Shaping a Minibinder to the Surface of AclJ

The binder covers a patch of AclJ, a protein from Actinomycetes, that runs from the N-terminus and neighbouring strands, across a loop, to a helix near the C-terminus. This surface mixes nonpolar side chains with charged ones and exposed backbone.

Target sequence: MLLLEHAGRRTGRVRRAVLEVTDRPGPGRYVVVSGFGDRAQWFRNVTAEPRVRISVGTRRSAPATAHRVPRDRAAALFADYPRRHPRAWARLEPAVRAACGLGPGEPLAPHVPVVELVLDPR

Starting minibinder, 90 residues: PSLFELFDDDDGDVARLERFLEAMKNDGELRRLMRELVRNADKDTQAFLEILDKIAAKFLEVDPEFYLSVVQLMDEDEMISFFRRFLDRQ

Predicted structure:
């Protein structure tokens, strides 16, 4: 899990979302998924203001930048996650499809946003 | 985001959350983990996130749709308030 501090679009106030770290492509890089698609407020907020703060592992409220993951990298993530976590994926896939309004066999990457949170350089 | 933005008071989401809490109210391990989570919320962020990993694993096992609601739709303050209501149910 990681804690994301992001600005509320309507209030400007800091909000804190708790997100699963789905992948770690390298040092200081954390991949998170919007399981409710474009409807999740944390996702809309980081799209509007990508400069955020994250707490993860031993890092506390560290400055980071949100980047939308391109569709082909997102597709690779959704192909790889079931291989790494087959039991978790058997539980999650139907729930994500229901939350995003996707039928069986529809590709996830076009509809389920993926965001990479990158710790800012020191 | 606020709970009011995520759960615009339609019967599906709020009612699902309340049914889950009622069904699990007597799970002693879950109660213990939630109590420890709340105690660490403003004190030890690393401990808070480690405890939350254990709670989330339980949610995923029992109800994946509830799991997504907690980790995707609730902010930390809403989550803490929600878990305090669970702990008050005896």
């Amino acid at each position: 899990m990681l804690l994301l501090e992001h600005a509320g679009r309507r209030t400007g106030r800091v909000r804190r979302a708790v997100l699963e770290v789905t992948d770690r492509p390298g040092p200081g890089r954390y991949v998170v998924v919007s399981g409710f698609g474009d409807r999740a407020q944390w996702f809309r907020n980081v799209t509007a203001e990508p400069r955020v703060r994250i707490s993860v592992g031993t890092r506390r409220s560290a400055p980071a930048t949100a980047h939308r993951v391109p569709r082909d990298r997102a597709a690779a993530l959704f192909a790889d996650y079931p291989r790494r976590h087959p039991r978790a994926w058997a539980r999650l896939e139907p729930a994500v499809r229901a939350a995003c309004g996707l039928g069986p066999g529809e590709p996830l990457a076009p509809h389920v946003p993926v965001v990479e949170l990158v710790l800012d350089p020191r | 985001p606020s709970l009011f933005e995520l759960f615009d008071d339609d019967d599906g989401d709020v009612a699902r959350l309340e049914r889950f809490l009622e069904a699990m109210k007597n799970d002693g391990e879950l109660r213990r983990l939630m109590r420890e989570l709340v105690r660490n919320a403003d004190k030890d962020t690393q401990a808070f996130l480690e405890i939350l990993d254990k709670i989330a694993a339980k949610f995923l096992e029992v109800d994946p749709e509830f799991y997504l609601s907690v980790v995707q739709l609730m902010d930390e303050d809403e989550m803490i308030s929600f878990f305090r209501r669970f702990l008050d149910r005896q």

All structures and effects described here are computed predictions rather than measurements, and real binding may differ. Each design is made from the parent sequence, meaning the best so far, and its mutations are carried forward only where stated.

1. M74L alters a binder loop residue that grazes target A17 and V18. The mutation likely makes the binder looser than the parent sequence. L74 has no steady partner, binder L52 loses target M1, and binder Q72 stops packing against target S34 and G35. The branched side chain may shift the neighbouring helices.

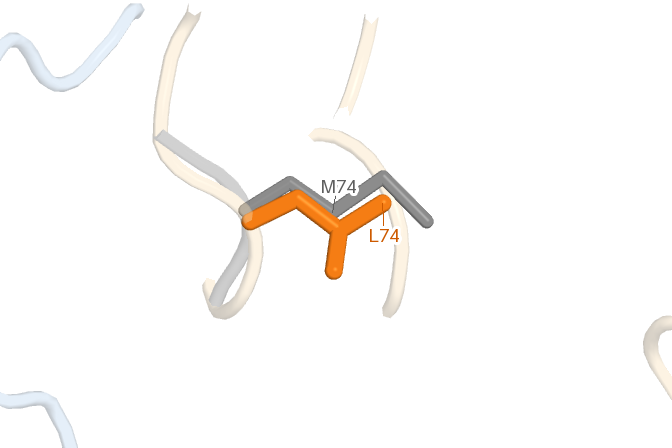
M74L, with the old side chain gray and the new one orange; target residues, blue in close-ups, are here too distant to draw. Throughout, dashed lines are the polar contacts of just the one model drawn; the description keeps to bonds found in a majority of the models.

2. L60I changes a helix 4 residue that rests on target A88 and L92 and hydrogen bonds through its backbone to R91. The binder bearing it is predicted to engage the target far more tightly, and becomes the parent sequence. I60 keeps both nonpolar partners and trades the bond for packing against R91, while binder Y67 gains target M1. Branching nearer the backbone probably fits the target helix better.

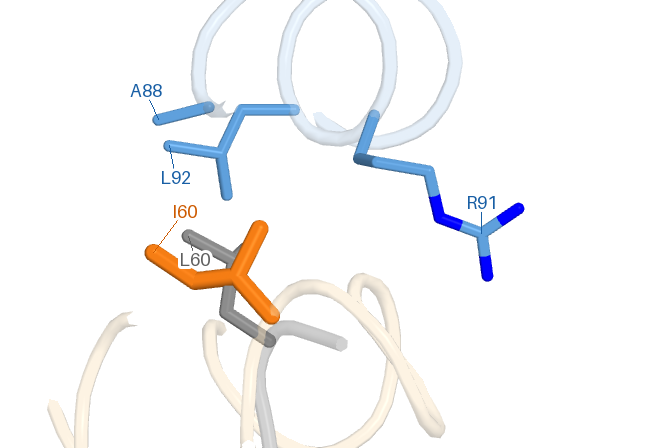
L60I beside target A88, R91 and L92.

3. This design combines L49A, Y67H, Q72V and E76L. In the parent, L49 covers target M1, L2 and L3; Y67 touches target M1 and L92 and hydrogen bonds to E20; Q72 bonds to target W42 and the V33 and G35 backbone; and E76 meets target L3 and R16. With these mutations, the binder is expected to hold far less firmly. No reliable pose emerges, so the cause cannot be assigned, although shorter side chains plausibly sacrifice both packing and hydrogen bonds.

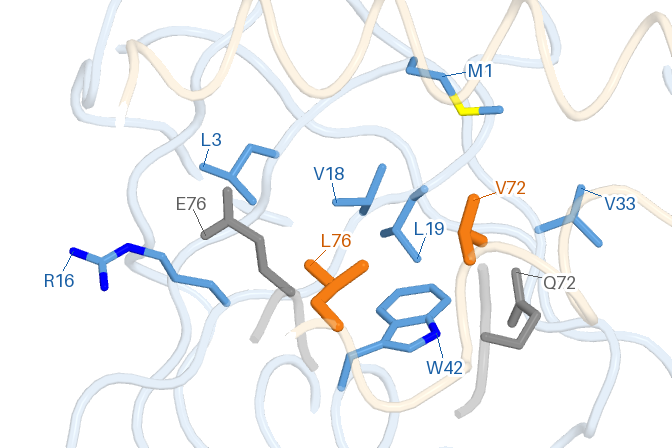
Q72V and E76L laid onto the parent pose, near target R16, V18, V33 and W42.

4. D8K changes a helix 1 residue with no steady target contact, and Q46E a helix 4 residue lying against target G57 and T58. The pair is predicted to leave binding about equally potent. E46 keeps those contacts, K8 makes none, and binder L52 picks up target V18. Both sites seem to tolerate the change in charge.

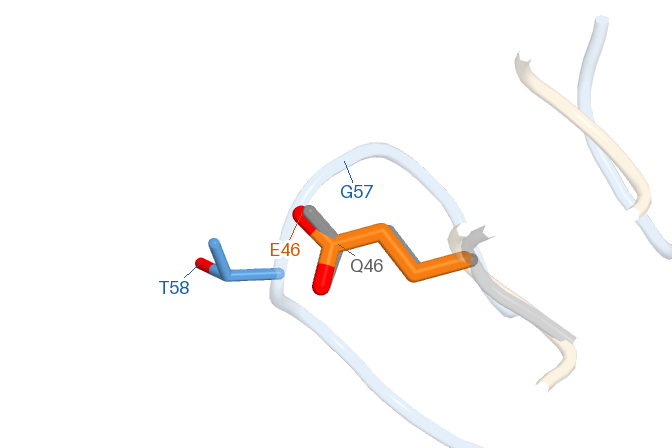
Q46E beside target G57 and T58.

5. L49S, L52I, D53K and Y67F all replace residues touching target M1; D53 also hydrogen bonds to its backbone, and Y67 to target E20. Together they likely make a far looser binder. The complex cannot be modelled confidently. Removing hydrogen-bonding groups along with nonpolar cover may undo the enclosure of the target's N-terminus.

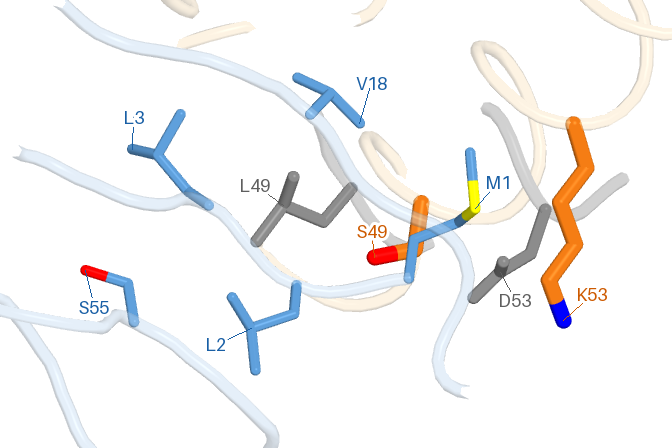
L49S and D53K near target M1, L2, L3, V18 and S55.

6. E61L replaces a residue whose backbone bonds to target R91, and Q72E the helix 5 glutamine bonded to target V33, G35 and W42. The binder bearing both is expected to engage far less tightly. Its placement becomes uncertain. Glutamate cannot donate hydrogen bonds as glutamine does, a plausible cause, but E61L may contribute.

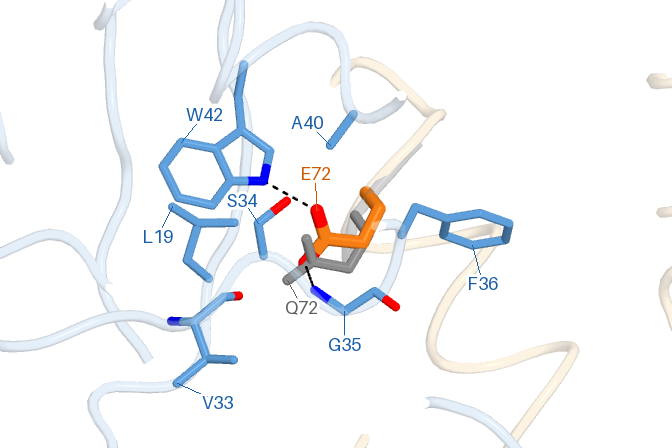
Q72E among target V33, S34, G35, F36 and W42.

7. V71T changes a helix 5 contact with target M1, while R89E changes a helix 6 residue with no steady partner. With these, the modelled binder holds about as firmly as the parent sequence. T71 only brushes target M1, V18 and L19, and binder I60 and L73 lose target A88 and A40, respectively. Close packing at position 71 appears dispensable.

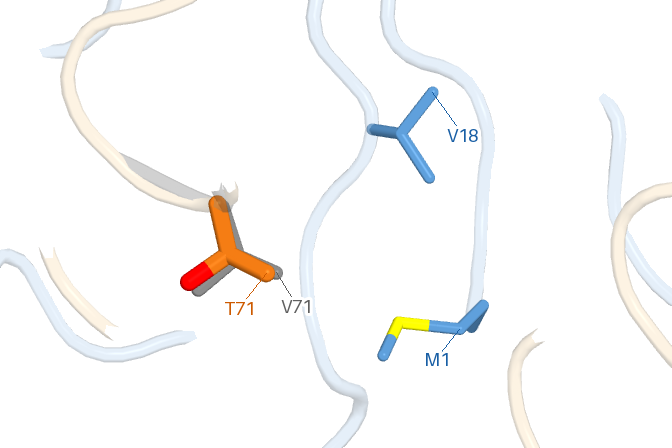
V71T beside target M1 and V18.

8. P64G replaces the proline early in helix 5 that leans on target R91. It may render the binder far less potent. G64 merely skims target R91, L92 and A95; binder Q72 and L73 lose packing on target G35 and A40, although binder L52 gains target V18. Lacking a side chain, glycine probably both removes contact surface and loosens the helix.

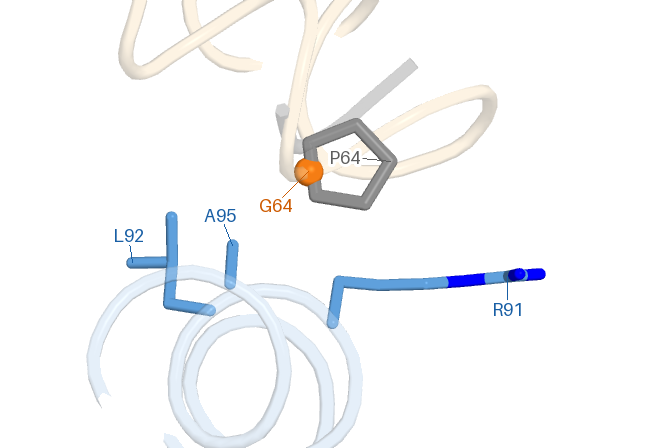
P64G beside target R91, L92 and A95.

9. L49M and L73S replace leucines that cover, respectively, target M1 to L3 and target F36 and A40. They likely make the binder far looser. No dependable pose is found. Serine gives up nonpolar surface and methionine adds flexibility, so either could be responsible.

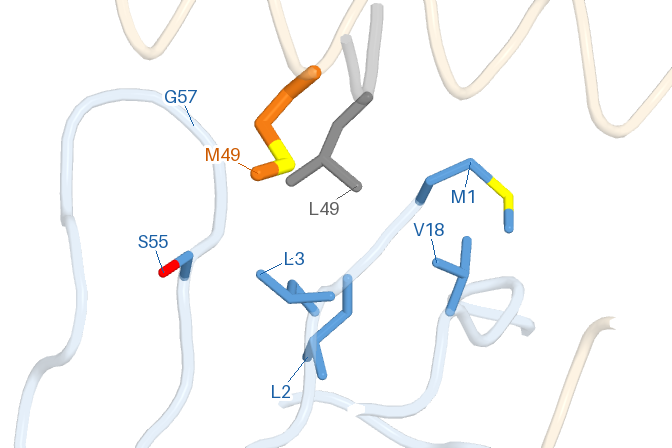
L49M near target M1, L2, L3 and S55.

10. L73E alone changes the helix 5 leucine lying on target F36 and A40. The binder bearing it is predicted to engage far less tightly. E73 keeps A40 and bonds to the target Q41 backbone, but leaves F36. Other contacts rearrange, with binder S69 reaching F36 and binder L49 losing target L3. A new hydrogen bond apparently cannot repay the loss of leucine against an aromatic ring.

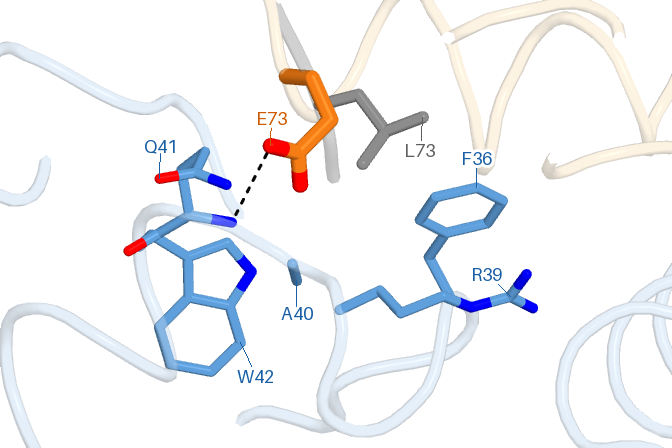
L73E among target F36, A40, Q41 and W42.

11. P64A and E65D alter neighbours touching target R91 and A95, respectively. With both, the binder is expected to hold about as firmly as its parent. A64 contacts target R91 and L92, and D65 keeps A95, though binder E61 loses its bond to R91. Comparison with glycine suggests that a small, helix-compatible side chain suffices at position 64.

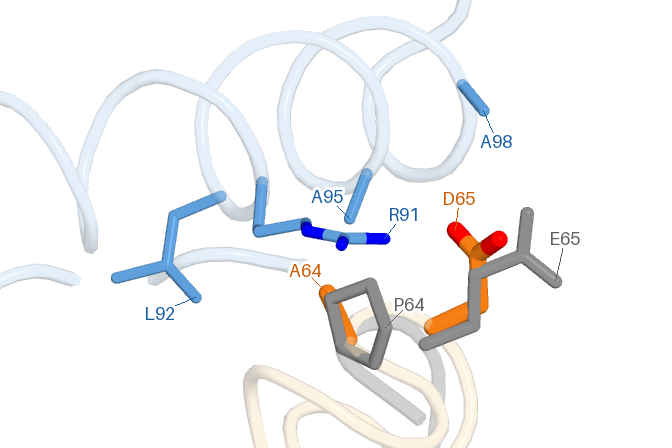
P64A and E65D beside target R91, L92, A95 and A98.

12. L52F, D53T and Y67R change residues around target M1, including the partner of target E20, while L73E changes the leucine on target F36. The combination may render the binder far less potent. It has no trustworthy pose. L73E was already unfavorable alone, so little can be inferred about its companions.

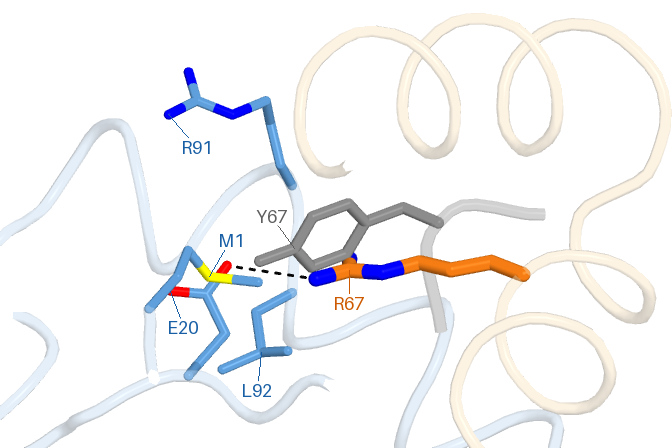
Y67R near target M1, E20, R91 and L92.

13. L52F and V71T both change residues packed against target M1. They likely make a tighter binder, and this design becomes the parent sequence. F52 spans target M1 and V18, which T71 touches only lightly. Binder F48 gains target V18, binder D42 forms a salt bridge with target R16, and binder I60 regains its bond to target R91, while contacts with target A40 and L3 are reduced. The larger ring may fill space over the strand, though neither mutation is tested alone.

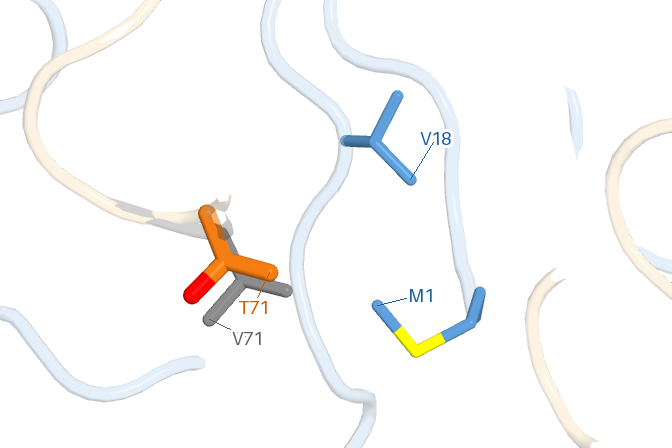
V71T with target M1 and V18.

14. Q46E, E65A, D75Y and E76K come together. Q46 touches target G57 and T58, E65 touches target A95, and D75 and E76 form salt bridges with target R15 and R16, respectively. The binder bearing them is predicted to engage more tightly, and becomes the parent sequence. From its loop, Y75 packs against target H6, R15 and Q41 and hydrogen bonds to N45. K76 retains a backbone-to-backbone bond with target R16 and lies along R16 and V18. E46 and A65 make only glancing contact. The salt bridges disappear, including that of binder D42, so broader packing may outweigh them, but the gain belongs to the whole set.

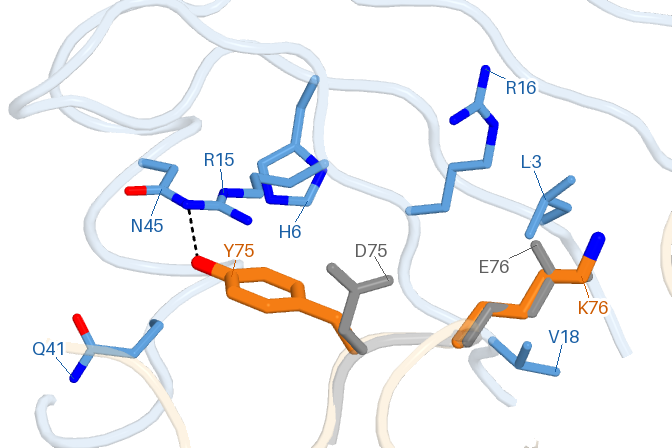
D75Y and E76K among target H6, R15, R16, V18, Q41 and N45.

15. N40Y changes a helix 3 residue with no lasting target contact. With it, the modelled binder holds about as firmly as before. Y40 also finds no partner, presumably because it lies outside the interface.

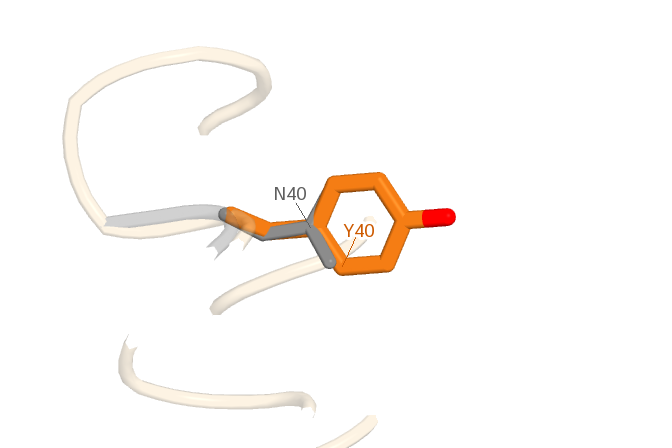
N40Y, with no target residue near enough to draw.

16. This design carries P1E, F52P, P64D and L68A. In the parent, P1 has no steady partner, F52 covers target M1 and V18, P64 meets target R91, L92 and A95, and L68 lies on target F36, A95 and V96. The mutations may render the binder far less potent. No convincing pose remains. Proline could disrupt helix 4 and alanine could leave a cavity, but their effects cannot be separated from the rest.

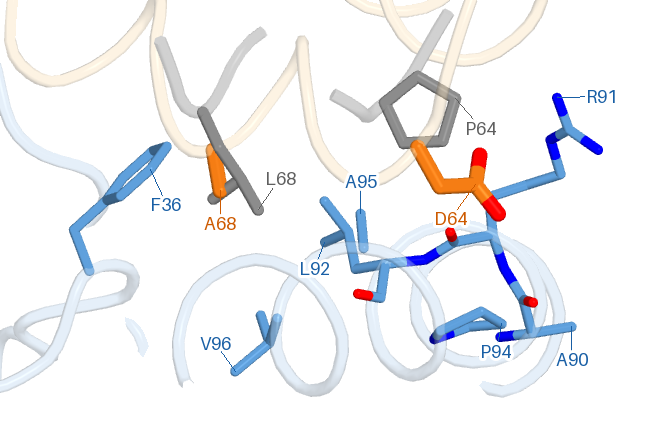
P64D and L68A laid onto the parent pose, near target F36, R91, L92, A95 and V96.

The best overall is design 14, predicted to bind far more tightly than the start. It carries Q46E, L52F, L60I, E65A, V71T, D75Y and E76K.

Final sequence: PSLFELFDDDDGDVARLERFLEAMKNDGELRRLMRELVRNADKDTEAFLEIFDKIAAKFIEVDPAFYLSVTQLMYKDEMISFFRRFLDRQ

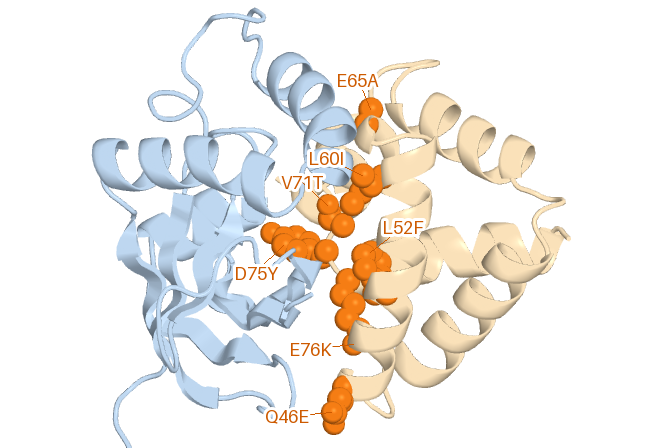
The final complex, with the target pale blue, the binder pale orange and side chains that differ from the start as orange spheres.

The predictions favor a binder that surrounds target M1 and the adjacent strands with large nonpolar side chains at positions 48, 49 and 52, while D53 bonds to the M1 backbone. Against the target helix, they favor isoleucine at 60 and accept proline or alanine at 64. Leucines at 68 and 73 cover target F36. The best design retains Y67 to bond with target E20, and Q72 to bond with target V33, G35 and W42, though neither is tested alone. Near target R15 and R16, acidic partners appear unnecessary: tyrosine at 75 and lysine at 76 supply packing and hydrogen bonds. The changes to avoid are glycine at 64, glutamate at 73, leucine in place of M74, and combinations that strip away several of these nonpolar contacts and hydrogen bonds at once.